# Nanobody mutations against nucleoside 2-deoxyribosyltransferase

The target is nucleoside 2-deoxyribosyltransferase from a Chloroflexota bacterium.

Target sequence: MPKIYVAGPLFTEGQRWLLERVDAVCQKAGFETYLPHRDAGLFDRDSDSSFFFQQDLRQLQEAAAVVAVLNGDDVDSGTAWEMGYFYAVKGGPIVGYVHDTRKPHPRAQLNPMVVGSLHALVHDLEALAEVLAGLKKA

Starting nanobody, numbered sequentially along the chain: QVQLQESGGGLVQAGGSLRLSCAASGTSVKINYMGWYRQAPGKERELVAGINSRGVTNYADSVKSRFTISRDNAKNTVYLQMNSLKPEDTAVYYCAAEEYSEGLGEYWGQGTQVTVSS

Computed backbone of the complex, before any changes:
């Protein structure tokens, strides 16, 4: 079963909540998912961050697609890194999700390197579900 | 649908070499990524090496200098040259392929046993 890596910023409760909603849409569409804050292993506070990097990297290497939350004026640096890696190494689809699209020109505010990597860009969870249905094997 | 046929596994002494092959058939679509995974008894499956359609490779750290992945796009075949084999490399090796031109496709071979004796 193809697995989706769910990428996005994890710094606030609101950000994590949104990622969980995006993850749920991916699962409802019939995909297995990796969601870093849910699925990362338990770590001691004395552990270095390289363990989590290697865990996330392994999951990204195994993923068939990325769904990335691109909210804000700048894409989160970790998310952009994961997108760039996936684009270069895997070559599978990256679906961008911009939750807060009240800005007049959302595409104009995203870095061209990010936009150029996208299979699709969606602005609500219903549109995300539609794109994911199209990615389901016929 | 895509079908994957692995070959080249077997028993080899430590320090020896094996070459695994995986041929993809039954497809008219472009395969985006092909790779090798392995699973030892009682362990989770792990990526060994992968290669995309542009020839970009990636390797697990444990095999990086000893294994080489290559791809023959004309034959839709991927190869894993395994040198300097260690008992720790003993596992079932699985070929995997990914494409998305008609939805996300992930395909797995049946696996081939590699056993490295000391």
């Amino acid at each position: 079963m193809p697995k989706i890596y769910v990428a996005g910023p994890l710094f606030t409760e609101g950000q994590r909540w949104l990622l969980e909603r995006v993850d749920a849409v991916c699962q409802k569409a019939g995909f297995e998912t990796y969601l870093p804050h849910r699925d990362a292993g338990l770590f001691d506070r004395d552990s270095d961050s390289s363990f989590f990097f290697q865990q996330d990297l392994r999951q990204l290497q195994e993923a068939a697609a990325v769904v990335a939350v691109l909210n804000g004026d700048d894409v989160d640096s970790g998310t952009a890194w994961e997108m760039g890696y996936f684009y270069a190494v895997k070559g599978g689809p990256i679906v961008g999700y911009v939750h807060d699209t009240r800005k007049p020109h959302p595409r104009a505010q995203l870095n061209p390197m990010v936009v150029g990597s996208l299979h699709a860009l969606v602005h609500d969870l219903e549109a995300l579900a539609e794109v994911l249905a199209g990615l389901k094997k016929a | 649908q895509v079908q994957l046929q692995e070959s080249g596994g077997g028993l080899v002494q430590a320090g020896g070499s094996l070459r695994l092959s995986c041929a993809a058939s039954g497809t008219s679509v472009k395969i985006n990524y092909m790779g090798w995974y392995r699973q030892a008894p009682g362990k989770e499956r792990e990526l060994v090496a992968g290669i995309n359609s542009r020839g970009v490779t990636n390797y697990a750290d444990s095999v990086k200098s000893r294994f080489t992945i290559s791809r023959d796009n004309a034959k839709n075949t991927v190869y894993l040259q395994m040198n300097s084999l260690k008992p720790e490399d003993t596992a079932v090796y699985y070929c995997a392929a990914e494409e998305y031109s008609e939805g996300l496709g992930e395909y797995w071979g049946q696996g081939t046993q590699v056993t490295v004796s000391s």

Every structure and binding outcome here is a computed prediction, and none has been measured.

## Trial 1: N52I

The binder's Asn52, in CDR2, hydrogen-bonds to the backbone of target Ala88 and Val89 and rests against Val89. How does N52I stack up against the starting design in predicted binding?

It falls far behind, and no reliable bound structure emerges. Isoleucine's side chain cannot form hydrogen bonds, so the missing amide is a likely cause.

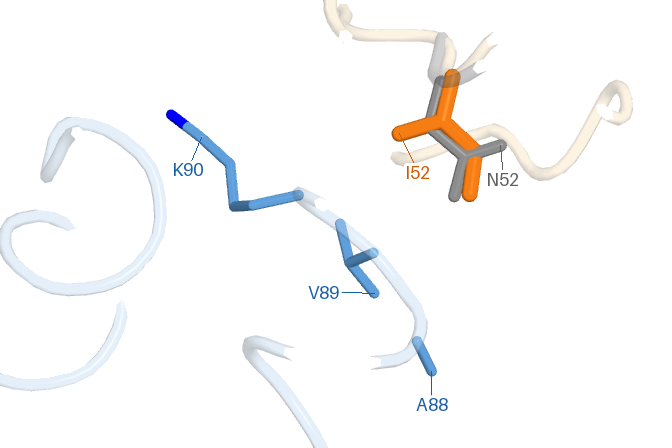
N52I overlaid on the earlier design's pose near target Ala88, Val89 and Lys90, with the old side chain gray, the new one orange and target residues blue. Each close-up shows one of several predicted models, with close polar atoms joined by dashes; only those that persist from model to model count as bonds in the text.

## Trial 2: E98D

Glu98, in the binder's CDR3, forms a salt bridge with target Lys90. In which direction, if any, does E98D move predicted binding?

It moves sharply downward, leaving the binder's placement uncertain. Aspartate keeps the charge but is one carbon shorter, which suggests that reach matters here.

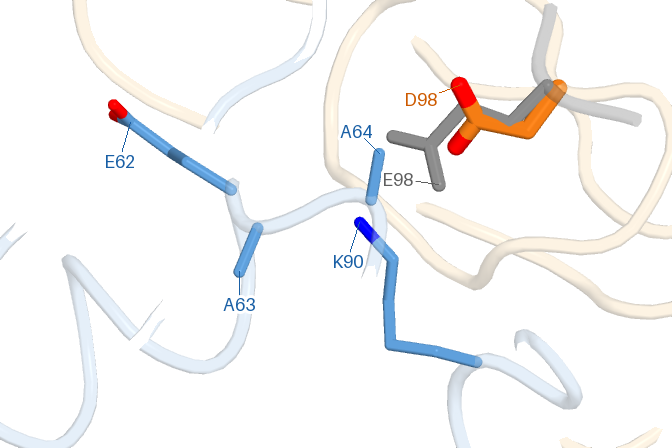
E98D overlaid on the earlier design's pose, with target Glu62, Ala63, Ala64 and Lys90.

## Trial 3: N58Y

The binder's Asn58, in CDR2, lies against target Val89. Is N58Y expected to weaken or strengthen the binder's grip?

It is expected to weaken it greatly, and the complex cannot be modelled with confidence. A large aromatic ring may not fit the space beside Val89.

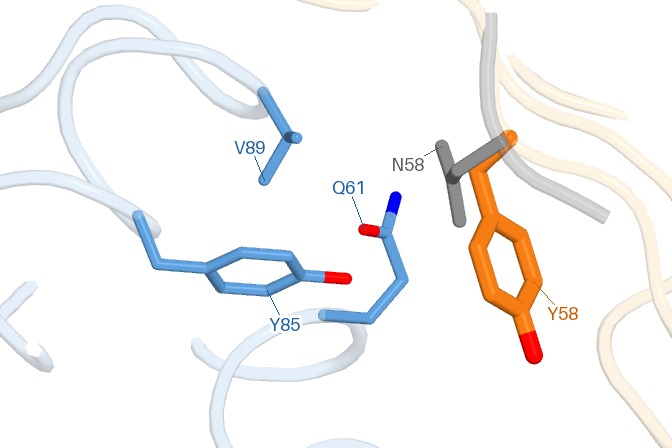
N58Y with target Gln61, Tyr85 and Val89.

## Trial 4: N52Y

The binder's Asn52 bonds to the backbone of target Ala88 and Val89. Does N52Y undermine what the best design so far does well?

Yes, predicted binding suffers badly, with no dependable pose. Tyrosine can donate a hydrogen bond, but its hydroxyl sits at the far end of a ring, probably too far out to replace the amide.

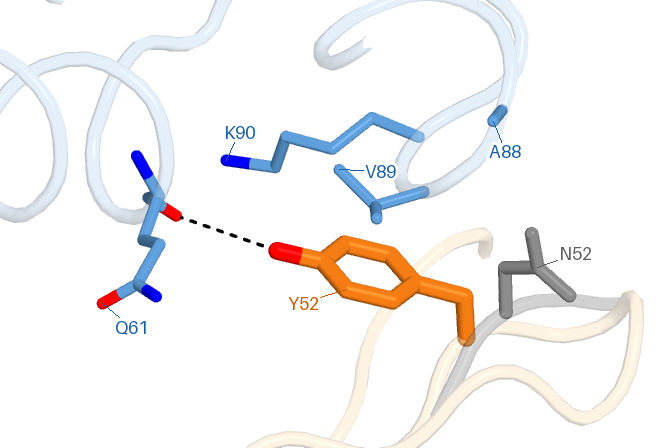
N52Y with target Gln61, Ala88, Val89 and Lys90.

## Trial 5: Y100K

Tyr100, in the binder's CDR3, lies across target Gly92 and Pro93. Is the binder predicted to bind better with Y100K?

No, it does much worse and finds no convincing position on the target. Glycine and proline offer a surface suited to a flat ring, which a flexible, charged lysine probably covers poorly.

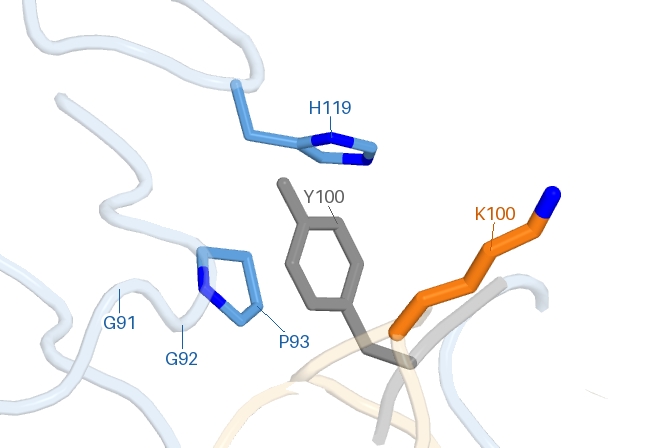
Y100K overlaid on the earlier design's pose, with target Gly91, Gly92, Pro93 and His119.

## Trial 6: R54L

The binder's Arg54, in CDR2, hydrogen-bonds to the backbone of target Tyr87 and Ala88. What happens to predicted binding with R54L?

It gets much weaker, and the docking becomes unreliable. Backbone carbonyls near a helix end welcome a positively charged donor, a role leucine cannot fill, and this may explain the loss.

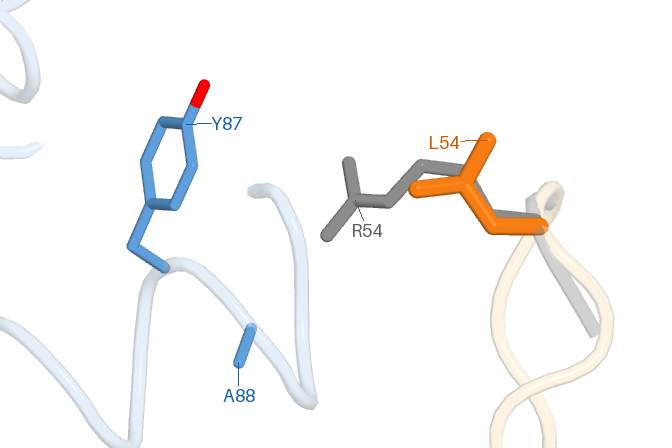
R54L overlaid on the earlier design's pose, with target Tyr87 and Ala88.

## Trial 7: L104F

Leu104, in the binder's CDR3, nestles among target Pro2, Phe31, Ala64, Ala65, Pro93 and Leu135, and shares a backbone hydrogen bond with Leu135. How does L104F compare with the best design so far in predicted binding?

It trails by a wide margin, without a trustworthy bound model. Phenylalanine is also hydrophobic, so the likely problem is fitting its larger, rigid ring into this pocket.

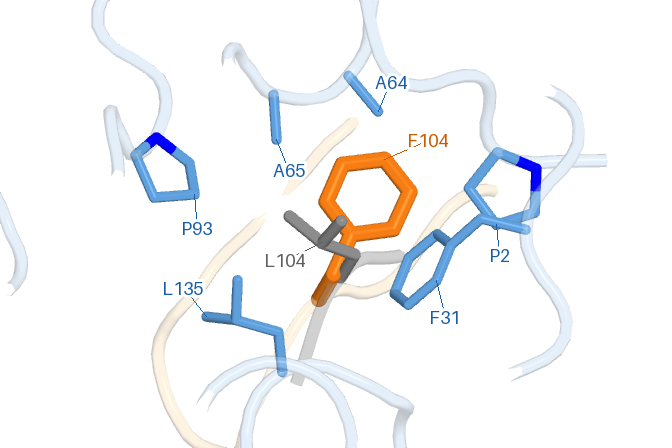
L104F with target Pro2, Phe31, Ala64, Ala65, Pro93 and Leu135.

## Trial 8: N52A

The binder's Asn52 touches target Val89 and bonds to the backbone there and at Ala88. Which way, if either, does N52A shift predicted binding?

It shifts steeply downward, again with no settled pose. Alanine is too small to crowd anything, so bulk alone cannot explain the results at this position. The common thread appears to be loss of a short, well-placed hydrogen-bond donor.

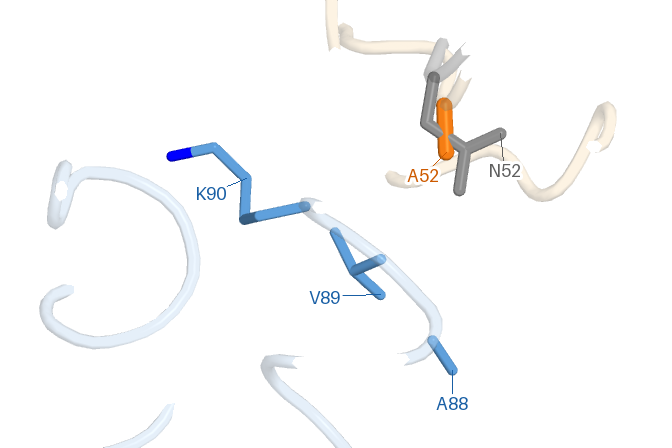
N52A with target Ala88, Val89 and Lys90.

## Trial 9: Y100I

The ring of the binder's Tyr100 covers target Gly92 and Pro93. Does Y100I loosen or tighten the modelled grip?

It loosens it severely, and no clear binding arrangement appears. Taken with the lysine result, this suggests that the site needs a broad, flat face and that hydrophobicity alone is not enough.

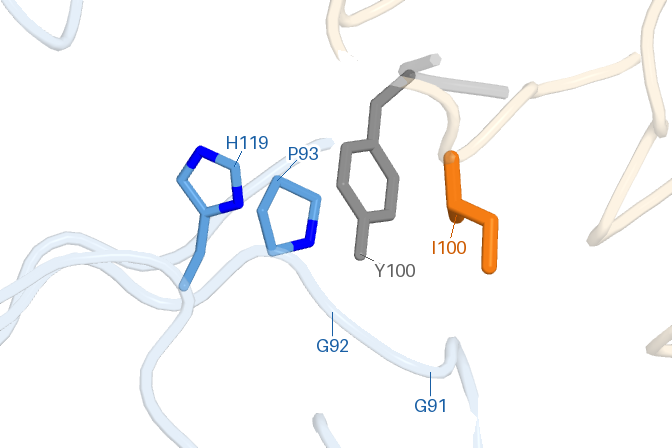
Y100I with target Gly91, Gly92, Pro93 and His119.

## Trial 10: Y100W

The binder's Tyr100 still rests on the target loop at Gly92 and Pro93. Does Y100W undercut the predicted binding of the best design so far?

No, it builds on it, and the mutation is carried forward. Trp100 keeps those contacts, extends onto target Gly91 and hydrogen-bonds to its backbone. The indole probably succeeds by pairing a wider aromatic face with an NH donor.

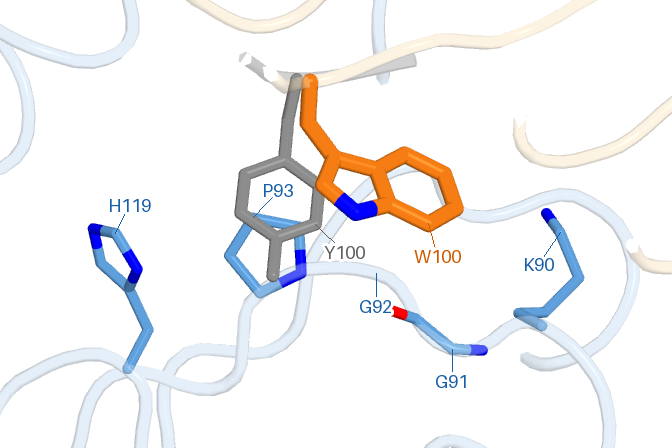
Y100W with target Lys90, Gly91, Gly92, Pro93 and His119.

## Trial 11: G103S

Gly103, in the binder's CDR3, only grazes the target from Gly134 to Lys137. Is binding expected to be better with G103S added to the Y100W design?

No, it is expected to be worse, and Gly103 stays. Ser103 presses against target Leu135, Lys137 and Ala138, but binder Glu99 loses its salt bridge to Lys137 and binder Leu104 loses touch with target Ala65. The added side chain may nudge the loop out of place, costing more than it gains.

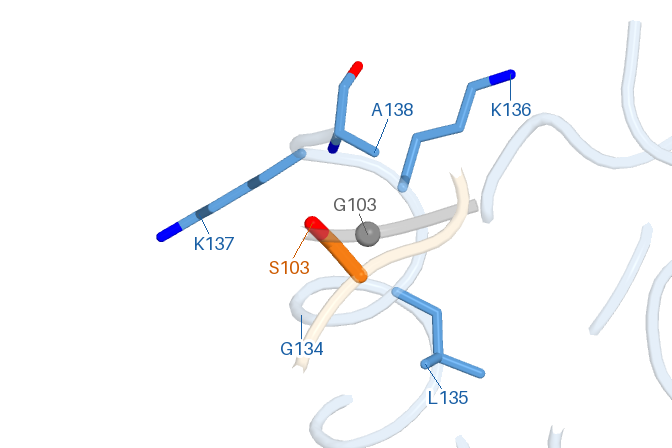
G103S with target Gly134, Leu135, Lys136, Lys137 and Ala138.

## Trial 12: R54V

The binder's Arg54 reaches the backbone of target Tyr87 and Ala88. What becomes of predicted binding if the Y100W design takes R54V?

It weakens, so the arginine remains. Val54 makes no lasting contact with the target. Like leucine, it is shorter and nonpolar, so the lost hydrogen bonds are the probable cause.

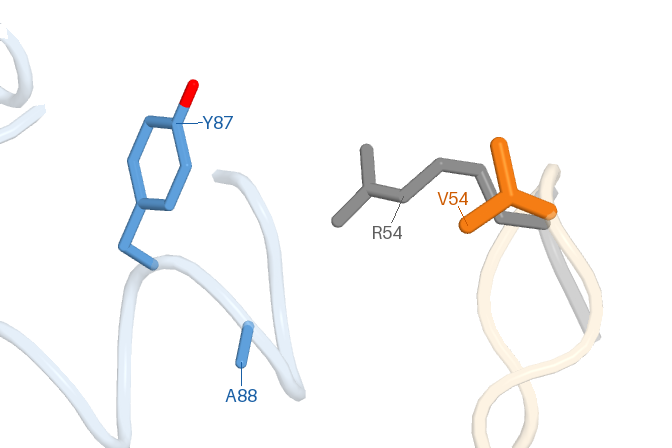
R54V with target Tyr87 and Ala88.

## Trial 13: N58D

In the best design so far, the binder's Asn58 touches target Gln61 and Val89. Where does the N58D variant stand against that design in predicted binding?

It comes out ahead, and N58D is kept alongside Y100W. Asp58 stays against Val89, and now touches and hydrogen-bonds to target Tyr85. A compact carboxylate plausibly suits that hydroxyl without the crowding suspected for N58Y.

The binder's framework also gains contacts: Tyr37 bonds to the backbone of target Gln61, Glu44 meets target Arg58, and Arg45 forms a salt bridge with target Glu62. Meanwhile, binder Asn52, Trp100 and Glu106 lose hydrogen bonds to the backbone of target Val89, Gly91 and Met1, respectively. The benefit may therefore come partly from a resettling of the whole binder.

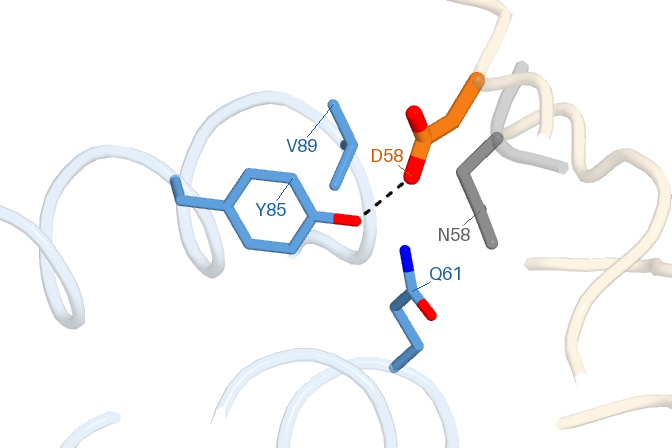
N58D with target Gln61, Tyr85 and Val89.

## Trial 14: L104E

The binder's Leu104 now sits among target Pro2, Phe31, Ala65, Pro93 and Leu135, keeping its backbone bond to Leu135. In which direction, if any, does L104E take predicted binding?

It takes it far downward, and no credible complex forms. Burying a charge among nonpolar residues is probably too costly. With L104F, this points to a pocket selective for both shape and chemistry.

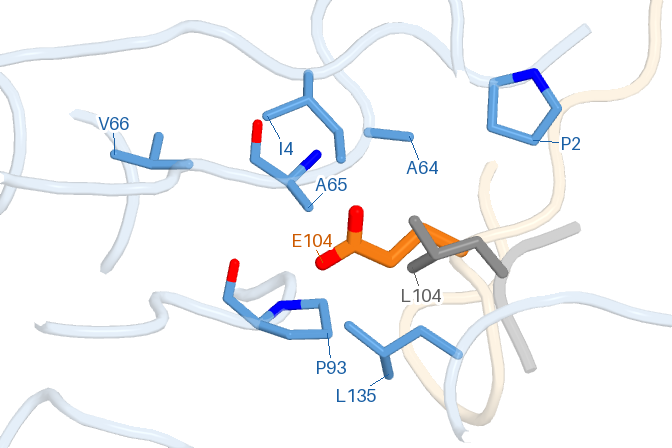
L104E overlaid on the earlier design's pose, with target Pro2, Ile4, Ala64, Ala65, Val66, Pro93 and Leu135.

## Trial 15: E98W

The binder's Glu98 still pairs with target Lys90 through a salt bridge. Is E98W predicted to weaken or strengthen the grip?

It is predicted to strengthen it, and joins Y100W and N58D. Trp98 gives up the salt bridge and lies against target Glu62, Ala64 and Lys90. Since the shorter aspartate fared badly with its charge intact, reaching and covering this patch seems to matter more than being negative.

Binder Glu99 and Trp100 gain packing against target Lys137 and Lys90, respectively, and binder Glu106 bonds to the backbone of target Lys3. In CDR2, Asn52 loses its bond to target Ala88 and Val56 leaves target Val89.

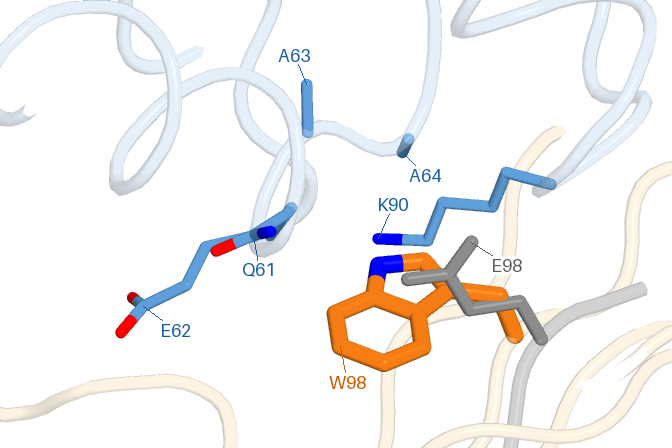
E98W with target Gln61, Glu62, Ala63, Ala64 and Lys90.

## Trial 16: Y33W

Tyr33, in the binder's CDR1, leans on target Lys90. Does Y33W undermine the predicted binding of the best design so far?

Yes, it does so heavily, and Tyr33 is retained. Trp33 still touches Lys90, so the local contact does not explain the drop. Elsewhere, binder Glu99 loses its packing against target Lys137, Glu106 its bond to target Lys3, and Trp108 its contact with target Glu62. The larger ring may be displacing the neighboring CDR3.

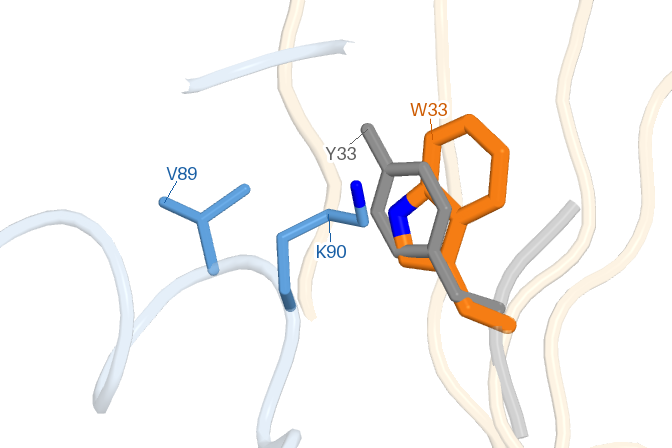
Y33W with target Val89 and Lys90.

## What the target wants from a binder

The best design overall carries N58D, E98W and Y100W. It is predicted to bind far better than the starting nanobody, with a confidently modelled interface.

Final sequence: QVQLQESGGGLVQAGGSLRLSCAASGTSVKINYMGWYRQAPGKERELVAGINSRGVTDYADSVKSRFTISRDNAKNTVYLQMNSLKPEDTAVYYCAAWEWSEGLGEYWGQGTQVTVSS

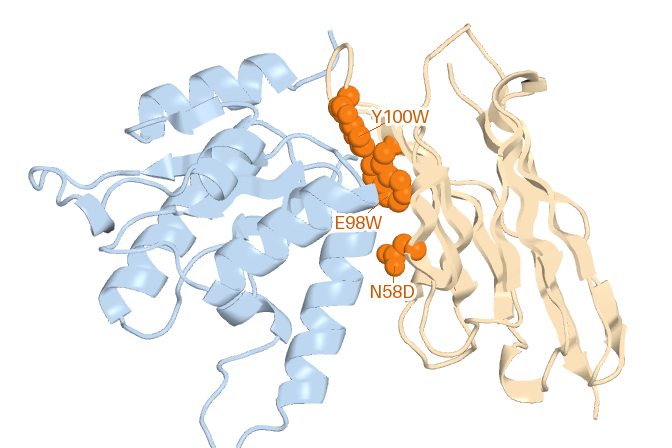
The whole final complex, with the target pale blue, the binder pale orange and the side chains that differ from the start as orange spheres.

In the binder's CDR3, the predictions favor broad aromatic side chains at positions 98 and 100. Trp98 covers target Glu62, Ala64 and Lys90, while Trp100 spans target Lys90 to Pro93 and, in the final model, again bonds to the Gly91 backbone. They also favor leucine at 104 for the nonpolar pocket around target Phe31 and Leu135, with glycine beside it at 103.

In CDR2, the predictions favor compact polar residues: Asn52 for the backbone of target Val89, and Asp58 for target Tyr85. Arginine is preferred at 54 over the nonpolar alternatives tried, although it is not among the final model's contacts. Tyr33 in CDR1 rests on target Lys90. The binder's Glu99 and Arg45 form salt bridges with target Lys137 and Glu62, respectively, though neither is tested by mutation.

The predictions disfavor removing the amide at binder position 52, shortening the acid at 98, dropping the ring at 100, adding a side chain at 103 and putting a charge at 104. Extra bulk appears useful at 98 and 100, but is best avoided at 33, 52, 58 and 104.